A minibinder against the Nocardia phosphopantetheinyl transferase domain, one round at a time

On one helix of the target sits a tryptophan, a broad, flat, mostly greasy side chain that four binder residues lean on at once. The target is a 4'-phosphopantetheinyl transferase domain-containing protein from Nocardia, and the binder is a 75-residue minibinder. Everything below, structures and outcomes alike, is computed; nothing has been measured.

Target sequence: MIGGTALRRRIGSDEVELWWVRLTGAHSAEDRRVLSAGEFVRSTRFDTAEFTADFIRTRAALRRVLSAYTGSLPEDLVFATGRHGKPELADSATAFNLTHTHGLAVVAVAGSGSIGVDVESVDTDFDLDGLAPRVLTAREAARVGTDRRRFLHHWVAKESYLKWLGSGLTVSPDAIELRADPRGRAIIAAVDGELPTAYVQHFGLNSWHAGAFVGDHPEPRFTLRPAESVCVAANLRRRTSGVQA
Starting design: MFYPYGYSDLRMIFKIFLYTFNRVPAEEFLKLIEKVKERYSSEKFFVEFFDFLKELKKKSPENSEELKELQRDFW

Modelled complex:
């Protein structure tokens, strides 16, 4: 241990790390122990044991992932909220965003700034005709047509942008548009010109989910890892202590 | 009170309605609910969500504390 500080995972200004969790099976007692009192109270409000387990596993993974970058124990992390409710770390510049859908959660991490991430299951059944006019511009609707996967491609990009912006519900998805820049890179731009333009990075974890990320860097270096592999870093701190025993 | 966080498959649908909530008059919002609800009429948790939004729109059409609290669950 250098200077008595725990090893902290380093992340460069052009790097983004995505940590995925498969949401299957039961949560553990260890997962429950890293949650805050407030998170435990929230966990008691769900309709099913499955929803409770998904929530607990997601929050535990989030805390363990962020612990690796901050050097704080997972249970000691303190979250603050922005004006529109976006969670942030209270005592660290480390940027994060969490997304989840059926079977999957993803934690995105950047060294600083603002980020947004979103995933959706491609198997989700929904009323495309009823919902698309609330999300898509006319130009986007022409491209999407009746293709549910193309709709989800646009949705995750727009959600990631709105999360990056931190606007909550004050900016509508149809106020922004997915485009390509002159070099073919995906961007989101304002329909009316008042919102910032940002680059979008679509990603695929598997054939069942669509994902997108928005951050400050136009071409970040992505790393996708299972969240349990970050437990290697946190477990390294614990295993170092246990090994000397 | 309804807590939609646990309906992970349906988060997109819920969030689209939340984005729409303050952007259309109550009459138009309620018509959209009825159109979309028809597809999900056999799903109890969809019915509960739509009933919650209908009551919220009638009671506090803009900037309600309940809407703000619900928004926090969708980050």
């Amino acid at each position: 241990m250098i200077g008595g500080t725990a090893l902290r995972r380093r992340i460069g200004s052009d790097e983004v790390e995505l940590w995925w969790v498969r949401l299957t099976g039961a949560h553990s007692a260890e997962d429950r122990r890293v949650l805050s009192a407030g998170e435990f109270v929230r966990s008691t409000r769900f309709d099913t044991a499955e929803f409770t387990a998904d929530f607990i596993r997601t929050r535990a993974a989030l805390r363990r992932v962020l612990s690796a970058y901050t050097g704080s124990l997972p249970e000691d992390l303190v979250f603050a909220t922005g004006r529109h409710g976006k969670p942030e770390l209270a005592d660290s510049a480390t940027a994060f965003n969490l997304t989840h859908t059926h079977g999957l959660a993803v934690v995105a991490v950047a060294g600083s700034g603002s980020i947004g991430v979103d995933v959706e299951s491609v198997d989700t059944d929904f009323d495309l005709d009823g919902l698309a006019p609330r999300v898509l511009t006319a130009r986007e609707a022409a491209r999407v047509g009746t293709d549910r996967r193309r709709f989800l491609h646009h949705w995750v990009a727009k959600e990631s942008y709105l999360k990056w912006l931190g606007s909550g519900l004050t900016v509508s998805p149809d106020a922004i548009e997915l485009r390509a820049d002159p070099r073919g890179r995906a961007i989101i731009a304002a329909v009316d010109g008042e919102l910032p333009t940002a680059y979008v990075q679509h990603f695929g974890l598997n054939s069942w989910h669509a994902g997108a990320f928005v951050g400050d860097h136009p071409e970040p270096r992505f790393t996708l890892r299972p969240a349990e592999s970050v437990c290697v870093a946190a477990n390294l701190r614990r295993r170092t202590s246990g090994v000397q025993a | 009170m309804f807590y939609p966080y646990g309906y992970s498959d349906l988060r997109m649908i819920f969030k689209i309605f939340l984005y729409t909530f303050n952007r259309v008059p109550a009459e138009e919002f309620l018509k959209l609910i009825e159109k979309v609800k028809e597809r999900y009429s056999s799903e109890k948790f969809f019915v509960e969500f739509f009933d919650f939004l209908k009551e919220l729109k009638k009671k506090s059409p803009e900037n309600s504390e309940e809407l703000k609290e619900l928004q926090r669950d969708f980050w």

That tryptophan is Trp155 of the target, and the binder residues on it are Met12, Lys15, Ile16 and Tyr19, all from helix 1. Around it the target offers greasy patches (Phe126, Leu131, Leu169), acids (Asp125, Asp127, Glu159) and bases (Arg42, Arg134, Lys163). In each round, mutations are made to the working design, which is replaced only when a variant is predicted to be better.

Round 1. Problem: The starting design is the working design, and it receives Y7I, D9Q and K15I. In the binder's first loop, Tyr7 hydrogen-bonds to target Asp47 and lies against Asp47 and Phe51, while Asp9 touches His102. On helix 1, Lys15 covers Trp155 and forms a salt bridge with Glu159. How is the thermodynamic favourability of binding affected by the three together? Solution: It is predicted to go down, so the working design stays. Ile7 keeps only Phe51, Gln9 just grazes Asp125, and Ile15 keeps Trp155 but not Glu159. A likely contributor is that isoleucine has no charge with which to answer Glu159.

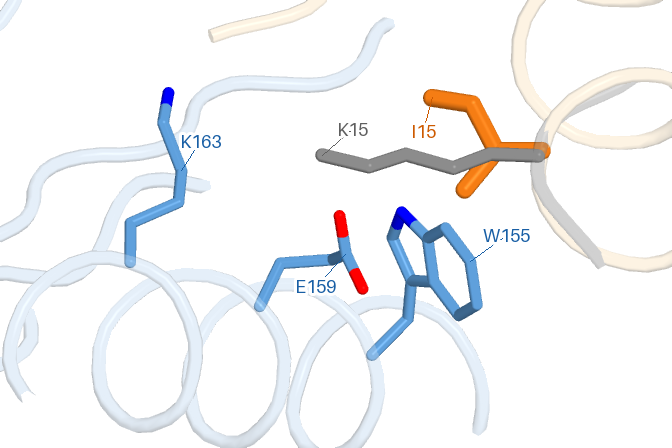
K15I, with the old side chain in gray, the new one in orange and target residues Trp155, Glu159 and Lys163 in blue. Here and below, any dashes link polar atoms that lie close in one sampled model; a bond that most other predictions lack is treated as absent in the text.

Round 2. Problem: The working design now takes Y7D, I13F and L67W. Tyr7 has the Asp47 and Phe51 contacts already described, Ile13 on helix 1 sits against Phe126, and Leu67 on helix 4 sits against Leu169. Is this variant a weaker or stronger partner for the target? Solution: Much weaker, by the prediction, and it is dropped. Asp7 only brushes Phe51, Phe13 moves from Phe126 to Leu131, and Trp67 finds no steady partner. Part of the cost may be placing a negative charge near Asp47, though the three mutations cannot be separated.

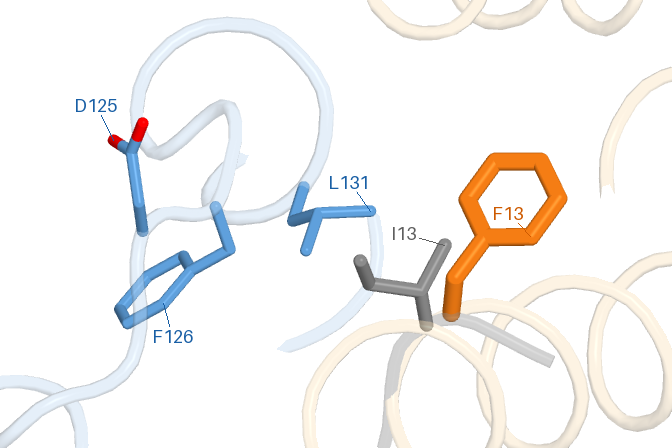
I13F, drawn with target residues Asp125, Phe126 and Leu131.

Round 3. Problem: L18F and Q71K are tried on the working design. Leu18, on helix 1, rests on Leu169. Gln71, on helix 4, hydrogen-bonds through its side chain to the backbone of His84 and lies over Gly168 and Leu169. Does the variant hold on to the target more tightly? Solution: Seemingly not; its grip is predicted to loosen, and the working design stands. Phe18 still meets Leu169, while Lys71 keeps Leu169 but loses His84 and Gly168. Elsewhere Lys15 gains a salt bridge with Asp118. With contacts both lost and gained, the model does not clearly explain the result.

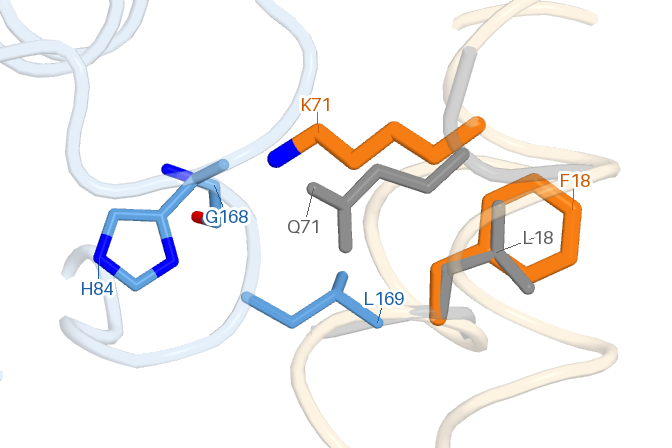
Q71K and L18F, drawn with target residues His84, Gly168 and Leu169.

Round 4. Problem: D9E, L18M and R72E go into the working design. Asp9 touches His102, Leu18 rests on Leu169, and Arg72 on helix 4 only skims Gly85. We would like to know, if possible, whether this variant should be considered a downgrade from the working design. Solution: No, it is predicted to be essentially a lateral move, and it is not carried forward. Glu9 grazes Thr124 and Asp125, Met18 keeps Leu169, and Glu72 forms a salt bridge with Arg42. That new pair may add little because the binder's Asp73 already pairs with Arg42.

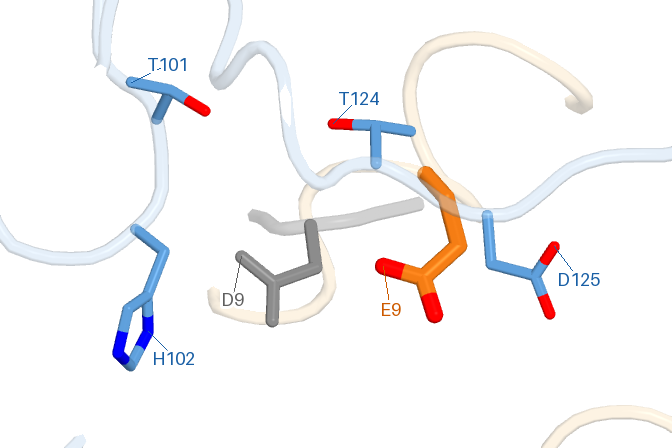
D9E, drawn with target residues Thr101, His102, Thr124 and Asp125.

Round 5. Problem: The working design receives Y3D, T20S and K35R. Tyr3, near the start of the chain, hydrogen-bonds to Arg45 and lies against it. Thr20 on helix 1 touches Arg134, and Lys35 on helix 2 touches Gly130. Would these mutations make the binder better? Solution: Probably, yes; the variant is predicted to be better and becomes the working design. Asp3 forms a salt bridge with Arg42, Arg35 forms one with Asp127 while keeping Gly130, and Ser20 only grazes Arg134. Two new pairs of opposite charge are a plausible reason, but the gain cannot be assigned to any one mutation.

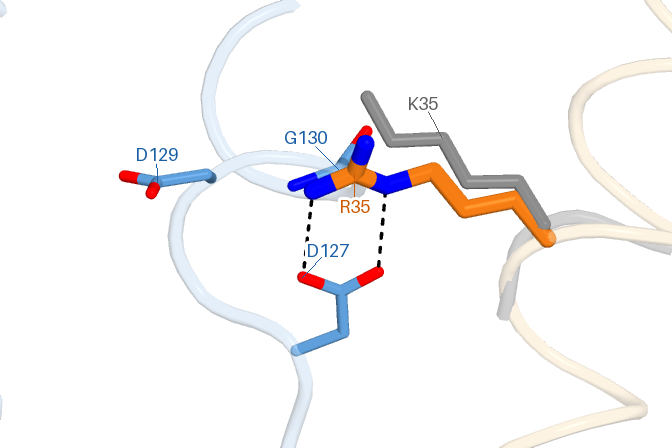
K35R, drawn with target residues Asp127, Asp129 and Gly130.

Round 6. Problem: On the new working design come Y5W, R11Q and L32G. Tyr5, in the first loop, nestles among Phe46, Phe55 and His100 and hydrogen-bonds to Thr58. Arg11 hydrogen-bonds to His100 and lies against it, and Leu32 on helix 2 covers Gly130 and Arg134. How is the thermodynamic favourability of binding affected? Solution: It is predicted to be about unaffected, and the working design stays. Trp5 keeps the aromatic neighbours and adds Asp54 and hydrogen bonds to His100, but Gln11 and Gly32 nearly let go of their partners. The wider ring's gains may be offset by these losses.

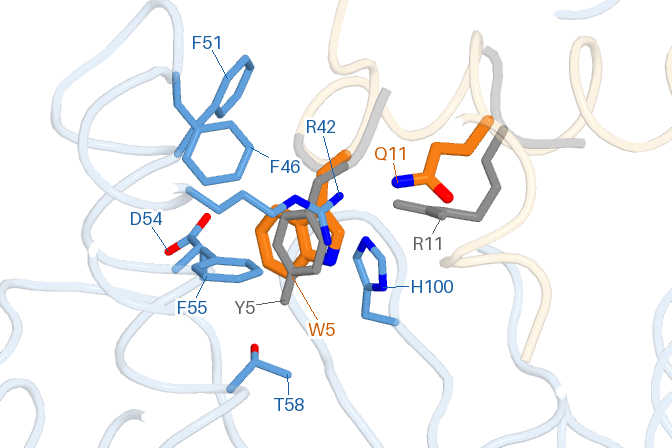
Y5W and R11Q, drawn with target residues Arg42, Phe46, Phe51, Asp54, Phe55, Thr58 and His100.

Round 7. Problem: Y7K and Y19T are made in the working design. Tyr7 still holds Asp47 and Phe51. Tyr19, on helix 1, spans Trp155, Glu159, Leu162, Leu169 and Pro173, with a hydrogen bond to Glu159. Is this variant a weaker or stronger partner for the target? Solution: Weaker, it appears from the prediction, and it is set aside. Lys7 forms a salt bridge with Asp47, yet Thr19 reaches only Leu169 and Pro173. Threonine is probably too small to replace tyrosine's broad surface, and the new charge pair at position 7 does not rescue the variant.

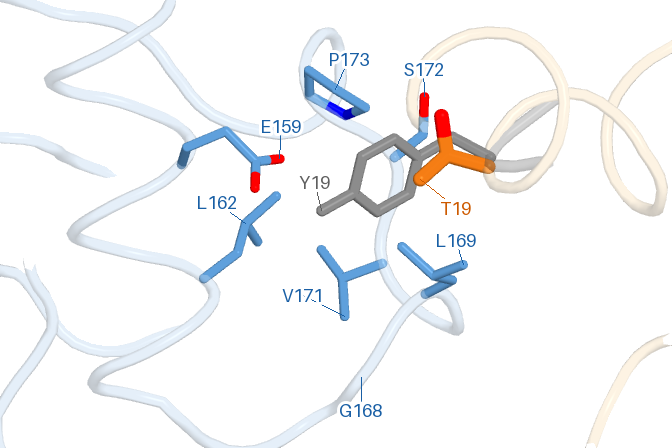
Y19T, drawn with target residues Glu159, Leu162, Gly168, Leu169, Val171, Ser172 and Pro173.

Round 8. Problem: The working design is given D3R, Y7W and I13F. Asp3 has its salt bridge with Arg42, Tyr7 its hold on Asp47 and Phe51, and Ile13 sits against Phe126 and Leu131. Does the variant hold on to the target more tightly? Solution: Seemingly not; its grip is predicted to loosen greatly, and the working design remains. Arg3 lies against Phe46 but close to Arg45, Trp7 keeps Phe51 alone, and Phe13 keeps Leu131 alone. A positive charge set beside the target's own arginines is a likely part of the penalty.

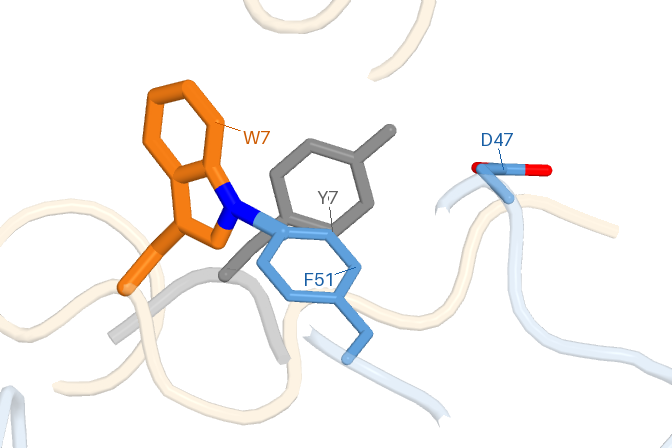
Y7W, drawn with target residues Asp47 and Phe51.

Round 9. Problem: I13P, E43D and Q71H enter the working design. Ile13 meets Phe126 and Leu131, Glu43 sits in a loop without a steady partner, and Gln71 has its side-chain hydrogen bond to the His84 backbone and its contacts with Gly168 and Leu169. We would like to know, if possible, whether the variant is a downgrade from the working design. Solution: No, essentially a lateral move, as predicted, and it is not adopted. Pro13 keeps Leu131, Asp43 still touches nothing steadily, and His71 loses the hydrogen bond but keeps its two other contacts. Proline often disturbs helices, but position 13 lies near the helix start, where it is usually easier to accommodate.

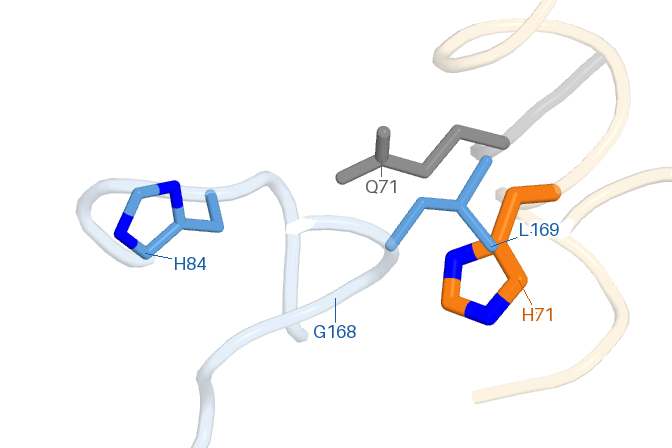
Q71H, drawn with target residues His84, Gly168 and Leu169.

Round 10. Problem: Y19H, E28I and R39Y are placed in the working design. Tyr19 spans the Trp155 region as before. On helix 2, Glu28 forms a salt bridge with Arg134, and Arg39 forms one with Asp125 while lying over Phe126 and Asp127. Would these mutations make the binder better? Solution: Probably not; it is predicted to be far worse, and the working design is kept. His19 still reaches Glu159, Leu169 and Pro173 but loses Trp155 and Leu162. Ile28 touches nothing steadily, and Tyr39 has a hydrogen bond to Asp125 in place of the salt bridge. Losing two charge pairs at once probably contributes.

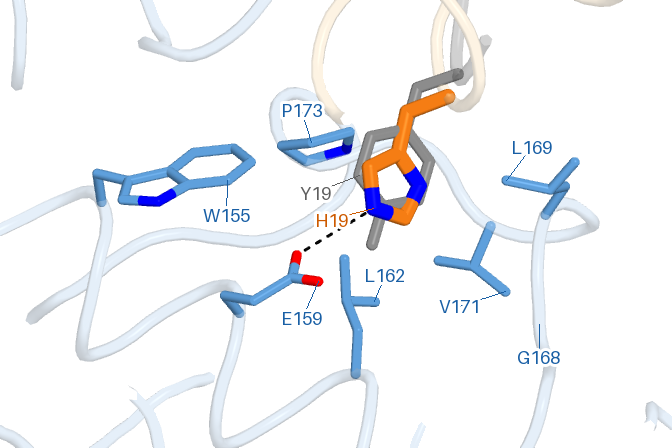
Y19H, drawn with target residues Trp155, Glu159, Leu162, Gly168, Leu169, Val171 and Pro173.

Round 11. Problem: The working design takes L18N and V36S. Leu18 rests on Leu169, and Val36 on helix 2 lightly touches Asp127 and Leu131. How is the thermodynamic favourability of binding affected? Solution: It is predicted to go down, and the variant is dropped. Asn18 still meets Leu169, whereas Ser36 has no steady contact, and Arg35 loses Gly130. Both mutations swap a greasy side chain for a polar one near target leucines, which is a likely reason for the loss.

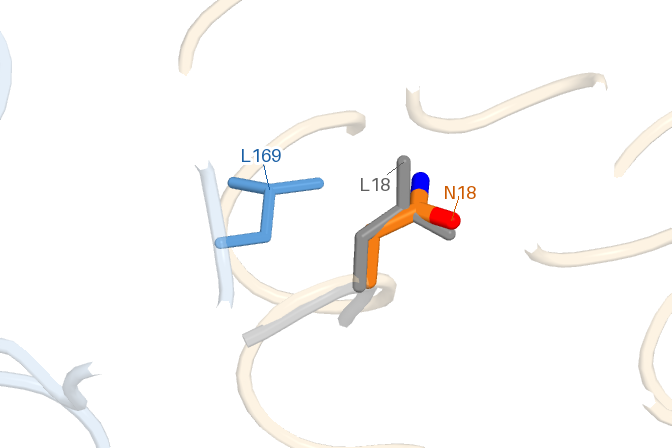
L18N, drawn with target residue Leu169.

Round 12. Problem: Y7D, D9R and L67V are tried on the working design. Tyr7 holds Asp47 and Phe51, Asp9 now only skims Thr124, and Leu67 only skims Leu169. Is this variant a weaker or stronger partner for the target? Solution: Weaker, it appears from the prediction, so the working design stands. Asp7 grazes Phe51, while Arg9 and Val67 actually improve their contacts with Thr124 and Leu169. The likelier weak point is therefore position 7, where the hydrogen bond to Asp47 gives way to another negative charge.

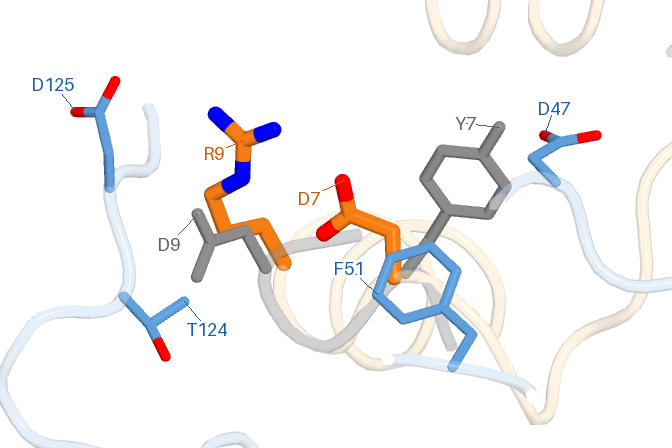
Y7D and D9R, drawn with target residues Asp47, Phe51, Thr124 and Asp125.

Round 13. Problem: Y5R and Y7F are made in the working design. Tyr5 sits among Phe46, Phe55 and His100 with its hydrogen bond to Thr58, and Tyr7 holds Asp47 and Phe51. Does the variant hold on to the target more tightly? Solution: Seemingly not; its grip is predicted to loosen, and it goes no further. Arg5 leaves the aromatic cluster and ends up near Arg42, whose salt bridge with the binder's Asp3 disappears. Phe7 keeps Phe51 but not Asp47. Like charges around Arg42 are a plausible cause.

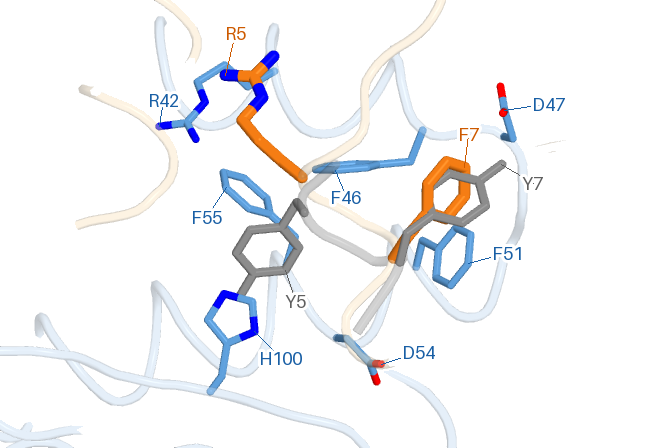
Y5R and Y7F, drawn with target residues Arg42, Phe46, Asp47, Phe51, Asp54, Phe55 and His100.

Round 14. Problem: V24I and D73S go into the working design. Val24, in the loop after helix 1, lies against Arg134, and Asp73 on helix 4 forms a salt bridge with Arg42. We would like to know, if possible, whether this variant should be considered a downgrade from the working design. Solution: No, the prediction makes it essentially a lateral move, and the working design is unchanged. Ile24 keeps Arg134, and Ser73 only brushes Arg42. The lost charge pair may matter little because the binder's Asp3 still pairs with Arg42.

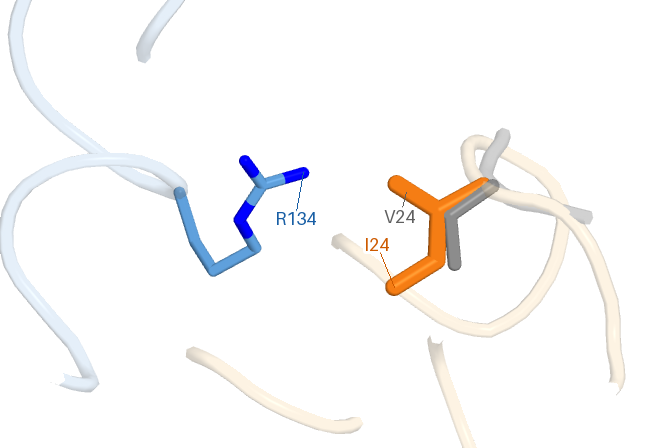
V24I, drawn with target residue Arg134.

Round 15. Problem: Y5R returns, now with K15R and S20A. Tyr5 occupies its aromatic cluster, Lys15 has Trp155 and its Glu159 salt bridge, and Ser20 grazes Arg134. Would these mutations make the binder better? Solution: Probably not; it is predicted to look worse, and the working design stays. Arg5 finds no steady partner, and Asp3 again loses Arg42. Arg15 keeps both of the lysine's main partners and Ala20 is no different from serine, so the lost aromatic ring at position 5 is the likelier cause.

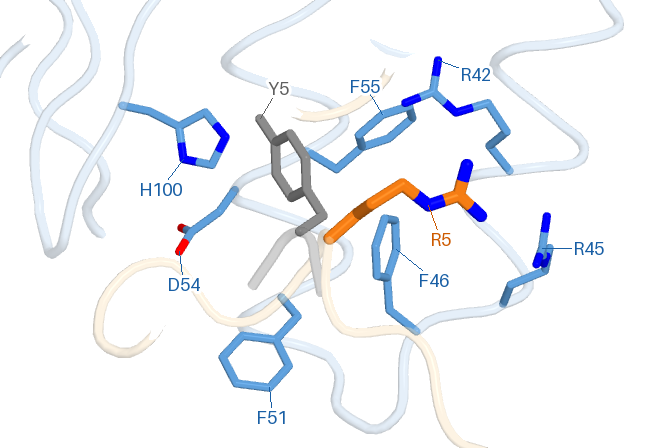
Y5R, drawn with target residues Arg42, Arg45, Phe46, Phe51, Asp54, Phe55 and His100.

Round 16. Problem: S8P and Q71H are made in the working design. Ser8, in the first loop, touches Thr101 and His102 and hydrogen-bonds through its side chain to the His102 backbone. Gln71 has its His84, Gly168 and Leu169 contacts. How is the thermodynamic favourability of binding affected? Solution: It is predicted to go up, and this variant becomes the working design. Pro8 gives up the hydrogen bond but adds Phe51 to Thr101 and His102, while His71 keeps Gly168 and Leu169. Proline's nonpolar surface probably suits Phe51. Q71H brought no gain in round 9, which hints at S8P, but neither mutation is tested alone.

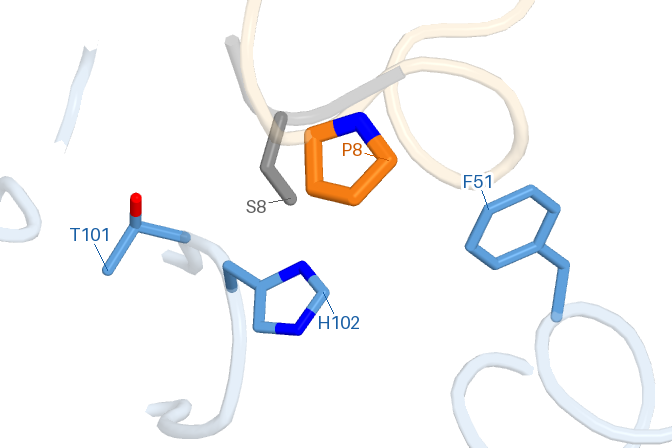
S8P, drawn with target residues Phe51, Thr101 and His102.

Round 17. Problem: The new working design receives Y7D, E48K and W75E. Tyr7 now only skims Asp47, and Glu48 on helix 3 touches nothing steadily. Trp75, the last residue, covers a strip from His84 to Pro87 as well as Lys163, Gly166 and Gly168, with hydrogen bonds to Gly85, Asn97 and Lys163. Is this variant a weaker or stronger partner for the target? Solution: Weaker, it appears from the prediction, and it is not kept. Asp7 gains Phe51 and Lys48 remains idle, but Glu75 retains only a salt bridge with Lys163. One charge pair probably cannot repay the loss of so much aromatic surface.

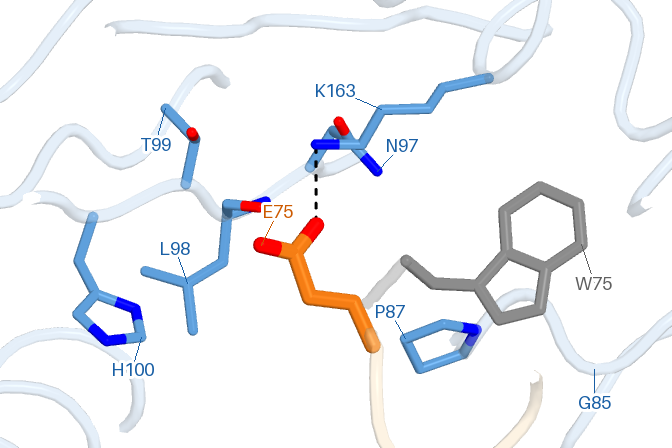
W75E, drawn with target residues Gly85, Pro87, Asn97, Leu98, Thr99, His100 and Lys163.

The overall best is the design from round 16, which carries Y3D, S8P, T20S, K35R and Q71H and is predicted to be better than the start.

Final design: MFDPYGYPDLRMIFKIFLYSFNRVPAEEFLKLIERVKERYSSEKFFVEFFDFLKELKKKSPENSEELKELHRDFW

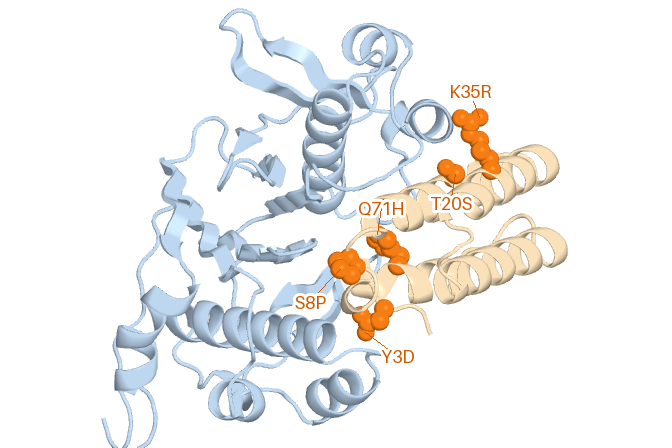
The whole final complex, with the target in pale blue, the binder in pale orange and the side chains that differ from the start as orange spheres.

What does this target want from a binder? The predictions favor a helix 1 that covers Trp155 with a large residue at position 19: Tyr19 does this, and both threonine and histidine come with losses. Position 15 calls for a positive charge facing Glu159; arginine keeps that contact, though its only trial is clouded by Y5R. Position 18 seems to want a greasy side chain against Leu169. Methionine is tolerated, while phenylalanine and asparagine appear in worse variants.

In the first loop, position 5 favors an aromatic ring among Phe46, Phe55 and His100. Tryptophan does about as well as tyrosine, and arginine fails twice. Position 3 favors a negative charge for Arg42, and a positive one there is best avoided. Proline at position 8 looks helpful beside Phe51. Every replacement of Tyr7 (Ile, Asp, Lys, Trp, Phe) appears in a worse variant, always with company, so keeping it is prudent, even though the final model shows it making little contact.

On helix 2, acids at 28 and bases at 35 and 39 match Arg134, Asp127 and Asp125, though none is tested alone. At the far end, Trp75 deserves its broad aromatic surface. Some positions look forgiving: 71 accepts histidine, and 73 can apparently lose its charge while Asp3 holds Arg42. The general advice is to match charge with opposite charge, keep broad rings where the target is greasy, and remember that a new salt bridge does not by itself promise a better predicted binder.